# Side-chain substitutions in a minibinder against Mesorhizobium chloramphenicol acetyltransferase

This site on chloramphenicol acetyltransferase from Mesorhizobium poses a mixed chemical problem. Phenylalanine, leucine and methionine side chains lie close to aspartates and glutamates, so a binder has to cover nonpolar surface while leaving the neighboring carboxylates either solvated or paired. All structures and outcomes described here are computed, and none of the binders has been made or assayed.

Target sequence: MSGFDPKNSYTPITAPPKPWGDIEVFYASLTQESFDQQPLVDLIRHIRSAYAEGRFYAFTSMHTLVISVNNPIEFNRENLRVDYLPDDREWEFTYFSKPFKAAEFSRRYPAPLGIEKFDNFVRMIGW

Starting minibinder, 80 residues: MEQVIKNFASALSVVKGDKAEKIFREQIEKAGGDIELMFKLLSKVVKEALKGIPKSMRRKRRNLKGAFAVFKVNVRKANQ

The predicted pose of the binder on its target:
Amino acid sequence: MSGFDPKNSYTPITAPPKPWGDIEVFYASLTQESFDQQPLVDLIRHIRSAYAEGRFYAFTSMHTLVISVNNPIEFNRENLRVDYLPDDREWEFTYFSKPFKAAEFSRRYPAPLGIEKFDNFVRMIGW
Amino acid sequence: MEQVIKNFASALSVVKGDKAEKIFREQIEKAGGDIELMFKLLSKVVKEALKGIPKSMRRKRRNLKGAFAVFKVNVRKANQ
């Protein structure tokens, strides 16, 4: 009885993380293709300089940055999805804490606040 | 390359329906391997699709623009 864990009864969908340097280049390249993602380039540079290597892992899903503390990244488990909306000049942060649940929260922020709000998120959830 | 085409065709199909992939592939064939011509032809398809999306549907418009940008980045990378 105590050995059964429903969490262990399914196979999660995972991906290997991408190197942060490749992710930075990817978002710079999107900007060159007239889809302005410079705020994400700036956020990635901040993450690379302000946090120890190995603390966060990331993958890209189309233009969305997916950040996790797990390696490999599990698409249906705890992750933060980060979008920058260039037409609105806004961020959208969407946090998923558990598999098969709706997002625990989704927040929009003005363009200048992305770095501050990312750091606040890390502190708030204990990453 | 084929996955890159399918990913963008999916984004276009949200707007153009079941004919999206056919329209997209026809323009790729018309370009005959000329990458810059392909981007010009596909840009026209994207522009027409955007006319069909109300400006108030900002996420839908962003997703199509972003999907095309991702497509272009991936095609250029594949042809380096």
């Amino acid at each position: 009885m105590s050995g059964f864990d429903p969490k262990n009864s399914y196979t999660p969908i995972t991906a290997p993380p991408k190197p942060w340097g490749d992710i930075e280049v990817f978002y710079a390249s999107l900007t060159q293709e007239s889809f302005d993602q410079q705020p994400l380039v700036d956020l990635i540079r901040h993450i690379r300089s302000a946090y120890a290597e190995g603390r966060f892992y990331a993958f890209t899903s189309m233009h969305t940055l997916v950040i996790s503390v797990n390696n490999p990244i599990e698409f249906n488990r705890e992750n933060l999805r980060v979008d920058y909306l260039p037409d609105d000049r806004e961020w959208e942060f969407t946090y998923f804490s558990k598999p098969f649940k709706a997002a625990e929260f989704s927040r929009r922020y003005p363009a200048p606040l992305g770095i501050e709000k990312f750091d606040n998120f890390v502190r708030m959830i204990g990453w | 390359m084929e996955q890159v085409i399918k990913n963008f065709a999916s984004a276009l199909s949200v707007v153009k329906g079941d004919k999206a992939e056919k329209i997209f592939r026809e323009q790729i064939e018309k370009a005959g391997g000329d990458i810059e011509l392909m981007f010009k032809l596909l840009s026209k398809v994207v522009k027409e699709a955007l006319k069909g999306i109300p400006k108030s549907m900002r996420r839908k418009r962003r997703n199509l623009k972003g999907a095309f940008a991702v497509f272009k980045v991936n095609v250029r990378k594949a042809n380096q």

The binder meets the site mainly through helix 4, with a small contribution from helix 1. Each step makes substitutions in the current lead, the best binder so far, and is compared with it.

## Step 1. N63K + K65Y + A69M

N63K + K65Y + A69M is predicted to be strongly deleterious. In the starting design, binder K65 and A69 rest against target F35, K65 pairs with target D87, and binder N63 grazes target H63. The variant has no reliable modelled placement. Loss of the salt bridge and crowding around F35 are plausible causes, but cannot be separated.

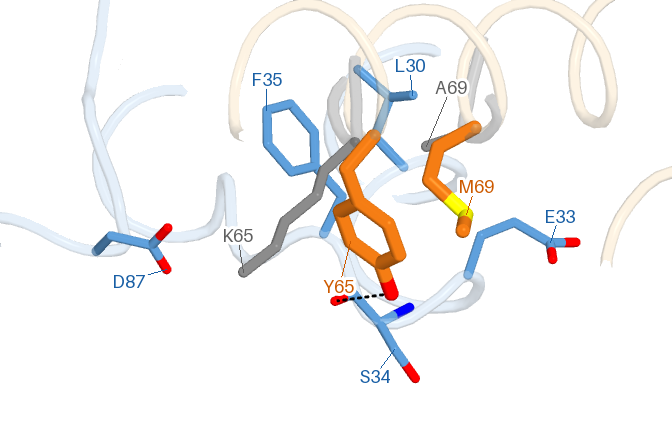
A69M and K65Y near target E33, F35 and D87, with old side chains in gray, new ones in orange and target residues in blue. In every panel, a dashed line is a polar contact in that particular model; some don't hold up in repeat predictions, and the text doesn't count them.

## Step 2. R58K

With R58K, the modelled interaction is essentially unchanged, and the starting design remains the current lead. Binder R58 lies against target D88 and forms a salt bridge with it, whereas lysine makes only marginal contact. Keeping a positive charge near this acidic loop may be sufficient.

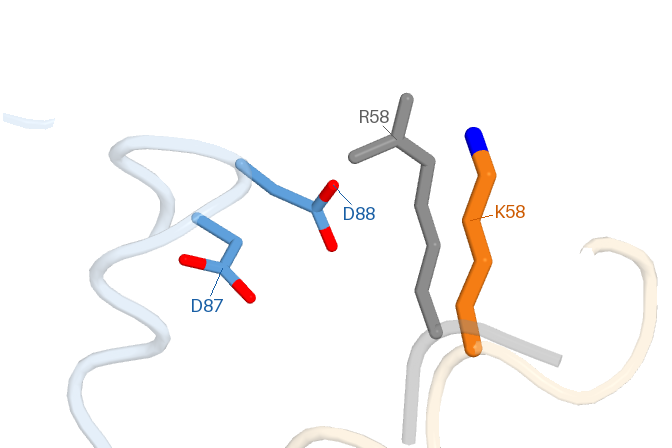
R58K beside target D87 and D88.

## Step 3. N7Y + R62L + V70A

N7Y + R62L + V70A makes the modelled interaction stronger, and all three substitutions are carried forward. Binder L62 keeps the arginine's contacts with target F35, H63 and L85 but gives up its salt bridge to target D83, which binder R59 now engages. Binder Y7, like the asparagine before it, touches target M62. Binder A70 only brushes target L30, where valine reached target F26, L30, M62 and H63.

Elsewhere, binder N63 gains a hydrogen bond to target H63, and binder R58 meets target R108. Leucine may suit its largely nonpolar surroundings better than arginine, although the net gain does not show that every substitution helps.

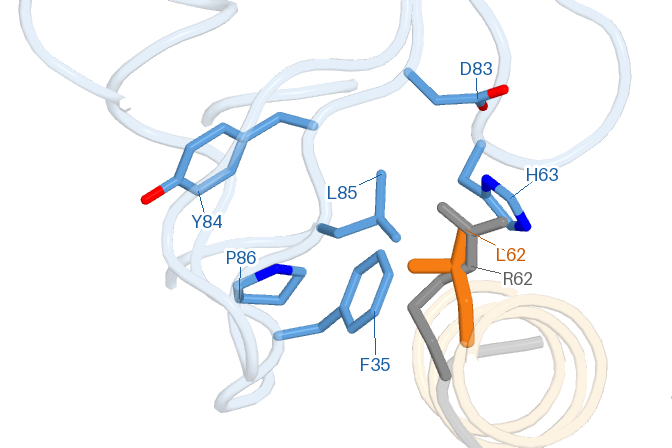
R62L among target F35, H63, D83 and L85.

## Step 4. R58K + G66A + K72R

The modelled interaction gets weaker with R58K + G66A + K72R, and the variant is set aside. Binder K58 retains target D88 but loses target E90 and R108, while binder R72 reproduces the lysine's contacts with target E33. The new methyl group of binder A66 presses against target F35 and H63, and the hydrogen bond from binder N63 to H63 disappears. Either crowding at position 66 or the shorter reach at 58 could contribute.

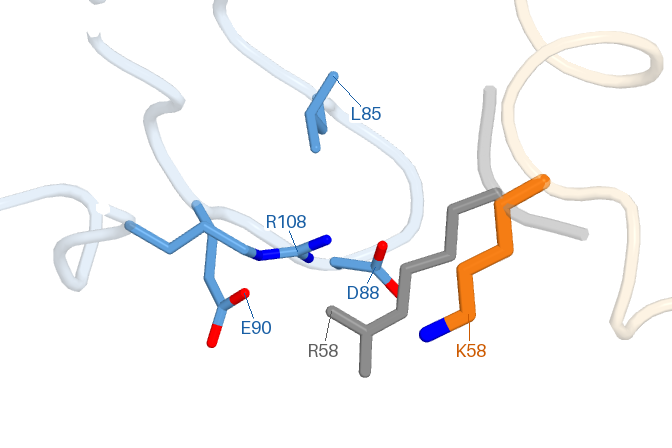
R58K with target L85, D88, E90 and R108.

## Step 5. R58Q + A67K + R76K

R58Q + A67K + R76K is predicted to be highly deleterious, and no dependable bound arrangement emerges. Glutamine lacks the charge with which binder R58 pairs with target D88 and E90. A67K puts a long, charged side chain near target M62, and R76K alters a partner of target E33. Any of these could account for the loss.

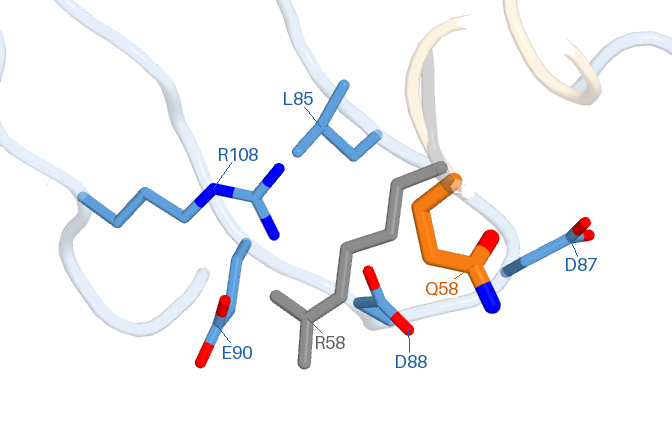
R58Q near target L85, D87, D88, E90 and R108.

## Step 6. R61A + K65H + A67L

Under R61A + K65H + A67L, the modelled interaction becomes much weaker. Binder H65 stays against target F35 and hydrogen-bonds to the backbone of target S34, but the salt bridge to target D87 is gone. Binder A61 loses the arginine's glancing contact with D87, while binder L67 settles on target M62. Binder R58 also separates from target E90 and R108. Removing positive charge beside the acidic loop may cost more than the added nonpolar contact returns.

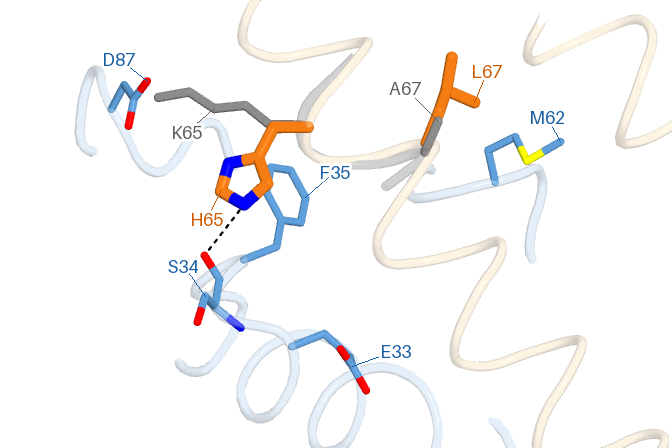
K65H and A67L with target S34, F35, M62 and D87.

## Step 7. A70V

A70V, which restores the starting residue, is predicted to be strongly beneficial, and this variant becomes the current lead. Where alanine scarcely reaches target L30, valine fits against target L30, M62 and H63. Binder Y7 also gains a hydrogen bond to H63. The branched side chain probably fills a nonpolar hollow, which suggests that step 3 improved the design despite V70A.

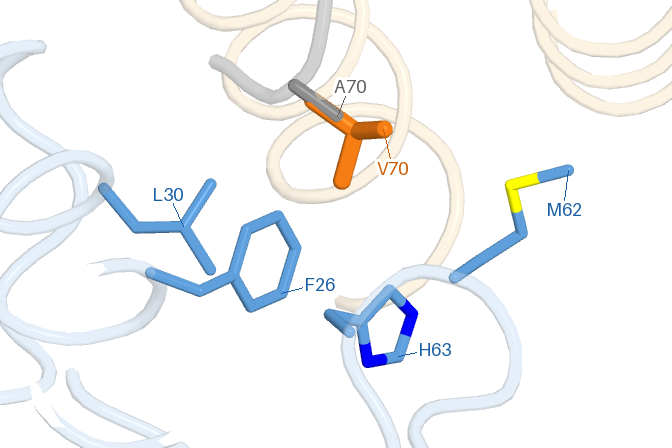
A70V among target F26, L30, M62 and H63.

## Step 8. Y7K + R58K + K72R

The combination Y7K + R58K + K72R is predicted to be neutral and is not retained. Binder K7 still lies on target M62, without the hydrogen bond to target H63. Binder K58 touches target D88 and pairs with target E90, and binder R72 adds a salt bridge to target E33. Because R58K and K72R are tolerated here, G66A becomes the likelier cause of the loss in step 4, although the backgrounds differ.

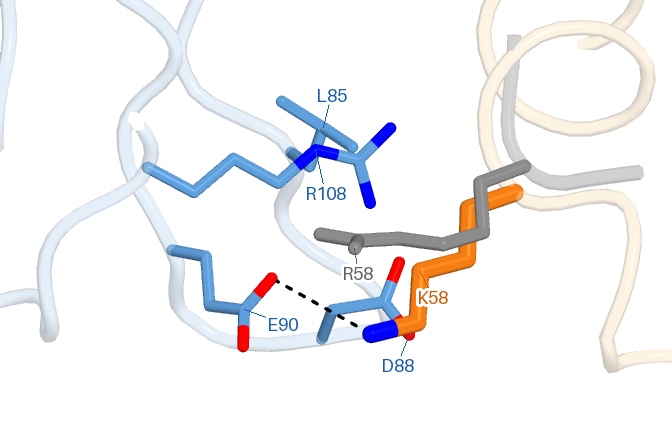
R58K alongside target L85, D88, E90 and R108.

## Step 9. V70M + K72Y + V73L

V70M + K72Y + V73L weakens the modelled interaction. Binder M70 keeps target L30 and M62 and trades target H63 for F26, while binder L73 has the same neighbors as valine. Binder Y72 shifts from target E33 to Q32, and binder R76 loses E33 as well. The hydrogen bond between binder N63 and target H63 also lapses. The loss may reflect an unpaired E33, excess bulk on the nonpolar patch, or both.

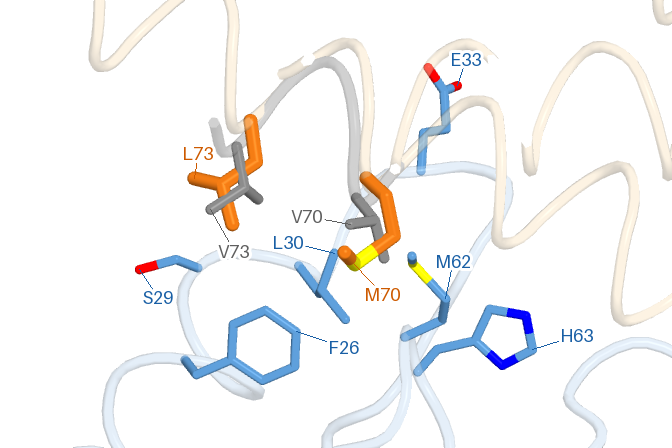
V70M and V73L facing target F26, S29, L30, M62 and H63.

## Step 10. R59H

R59H leaves the modelled interaction about as strong as before, so the current lead stands. The salt bridges from binder R59 to target D83 and E92 give way to a histidine hydrogen bond with E92, and binder R61 picks up a salt bridge to target D87. These polar exchanges may roughly cancel.

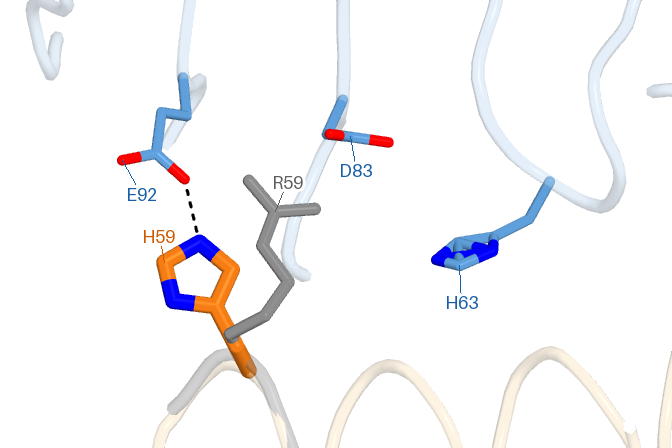
R59H near target H63, D83 and E92.

## Step 11. N63E + K65R + A69L

The predicted effect of N63E + K65R + A69L is severely deleterious, and the variant cannot be placed on the target with confidence. Binder position 65 keeps its charge, but N63E turns a neutral hydrogen-bond partner of target H63 into a carboxylate facing an already acidic surface. A69L adds bulk against target F35. Step 1 altered the same positions with a similar result, and neither step singles out a cause.

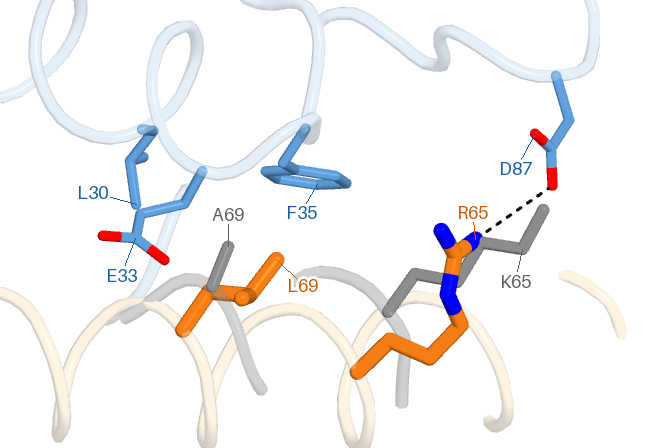
A69L and K65R with target L30, E33, F35 and D87.

## Step 12. V73M

With V73M alone, the modelled interaction gets weaker. Methionine touches target F26, S29 and L30 just as valine does, so the contacts do not explain the difference. A compact, rigid side chain may fit better than a longer one, an inference also consistent with V73L in step 9.

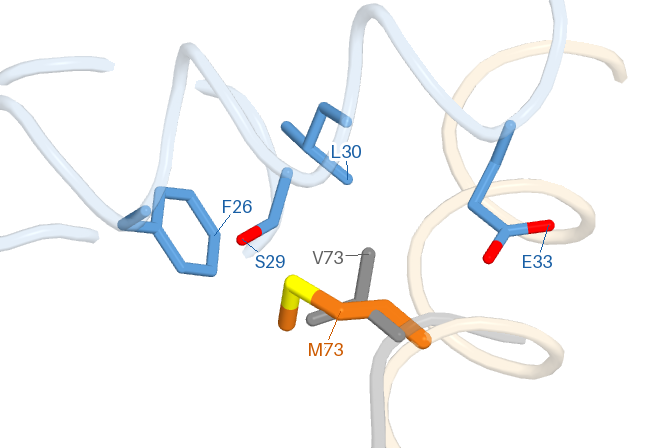
V73M beside target F26, S29, L30 and E33.

## Step 13. R58F + L62I + K72R

R58F + L62I + K72R is predicted to be strongly deleterious and yields no well-defined complex. Phenylalanine cannot replace the salt bridges from binder R58 to target D88 and E90. Isoleucine branches closer to the backbone than binder L62 and may sit differently against target F35, H63, D83 and L85. K72R, tolerated in step 8, is the least likely cause.

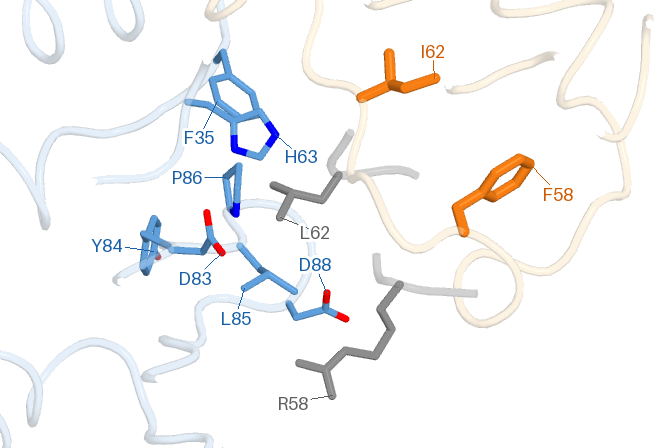
L62I and R58F, laid onto the earlier design's pose, near target F35, H63, D83, L85 and D88.

## Step 14. A69R

A69R makes the modelled interaction much weaker. The arginine keeps alanine's contact with target F35 and reaches target E33, hydrogen-bonding to its backbone. However, binder K72 loses its own bond to that backbone, binder Y7 loses its bond to target H63, and binder L62 leaves target D83. A large residue at position 69 appears to disturb the surrounding fit, as methionine and leucine may also do in steps 1 and 11.

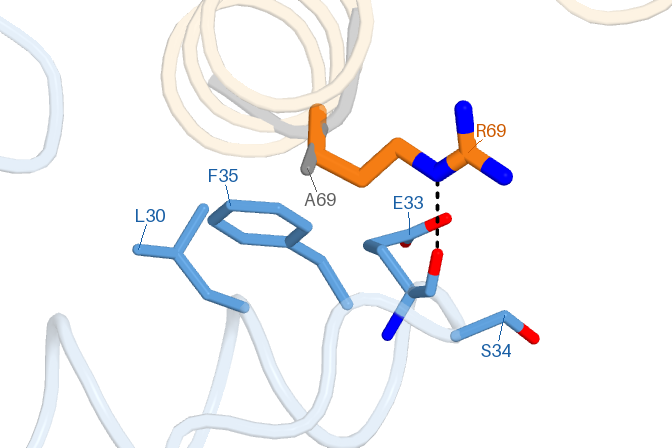
A69R next to target L30, E33, S34 and F35.

## Step 15. R58E + R59Y + V73L

A strongly deleterious effect is predicted for R58E + R59Y + V73L, whose bound geometry is uncertain. R58E reverses the binder's charge beside target D88 and E90, making repulsion a likely contributor. R59Y also removes the cation that pairs with target D83 and E92, and V73L lengthens a side chain on the nonpolar patch, so the individual costs are unresolved.

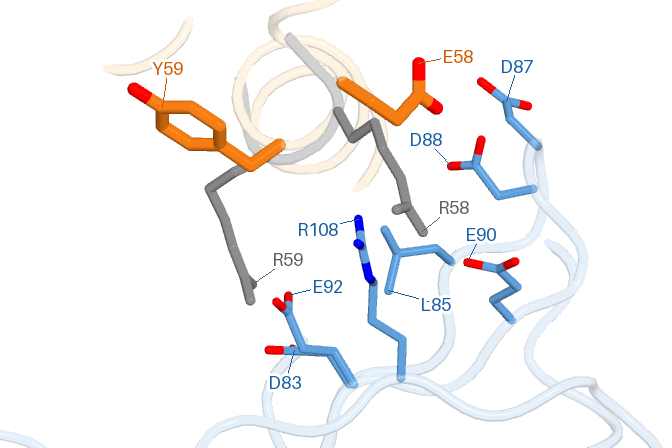
R59Y and R58E, superposed on the earlier design's pose, with target D83, D88, E90, E92 and R108.

## Step 16. R58L

R58L by itself is predicted to be highly deleterious. Binder R58 lies along target L85, D88 and R108 and pairs with target D88 and E90, whereas the leucine variant finds no convincing placement. Lysine can be tolerated here, while variants containing glutamine, phenylalanine, glutamate or leucine all fare far worse. Positive charge therefore seems to be the important property, despite the like charge of target R108 nearby.

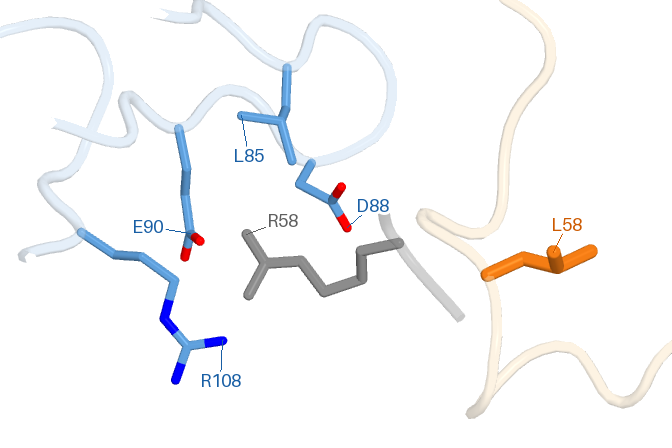
R58L, overlaid on the earlier design's pose, with target L85, D88, E90 and R108.

## The final design and what the predictions favor

The best design is the variant from step 7, which differs from the start by N7Y + R62L. Its modelled interaction is much stronger than that of the starting design, and its interface is predicted with confidence. No variant isolates the contribution of either substitution.

Final sequence: MEQVIKYFASALSVVKGDKAEKIFREQIEKAGGDIELMFKLLSKVVKEALKGIPKSMRRKRLNLKGAFAVFKVNVRKANQ

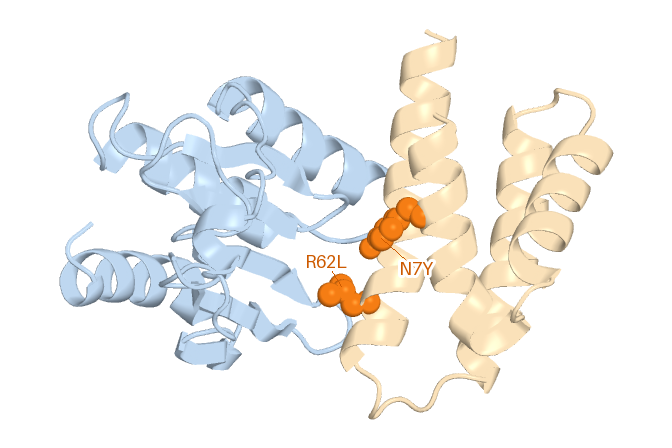
The whole final complex, with the target in pale blue, the binder in pale orange and the side chains introduced by N7Y + R62L as orange spheres.

The predictions favor a helix with a closely fitted nonpolar center. Binder V70 and V73 cover the patch around target F26, L30 and M62, binder L62 lies between target F35 and L85, and a small alanine at binder position 69 rests on F35. Binder Y7 and N63 hydrogen-bond to target H63, although the Y7 bond appears dispensable.

Around this center, the predictions favor positive side chains facing the target's carboxylates. The evidence is clearest for arginine or lysine at binder position 58, opposite target D88 and E90. Support for binder K65 near target D87, and for binder K72 and R76 near target E33, comes only from combined substitutions, while binder position 59 accepts histidine. The changes to avoid in the binder are removing the charge at 58, shrinking V70 to alanine, lengthening V73, and adding bulk at 69 or, less certainly, at 66.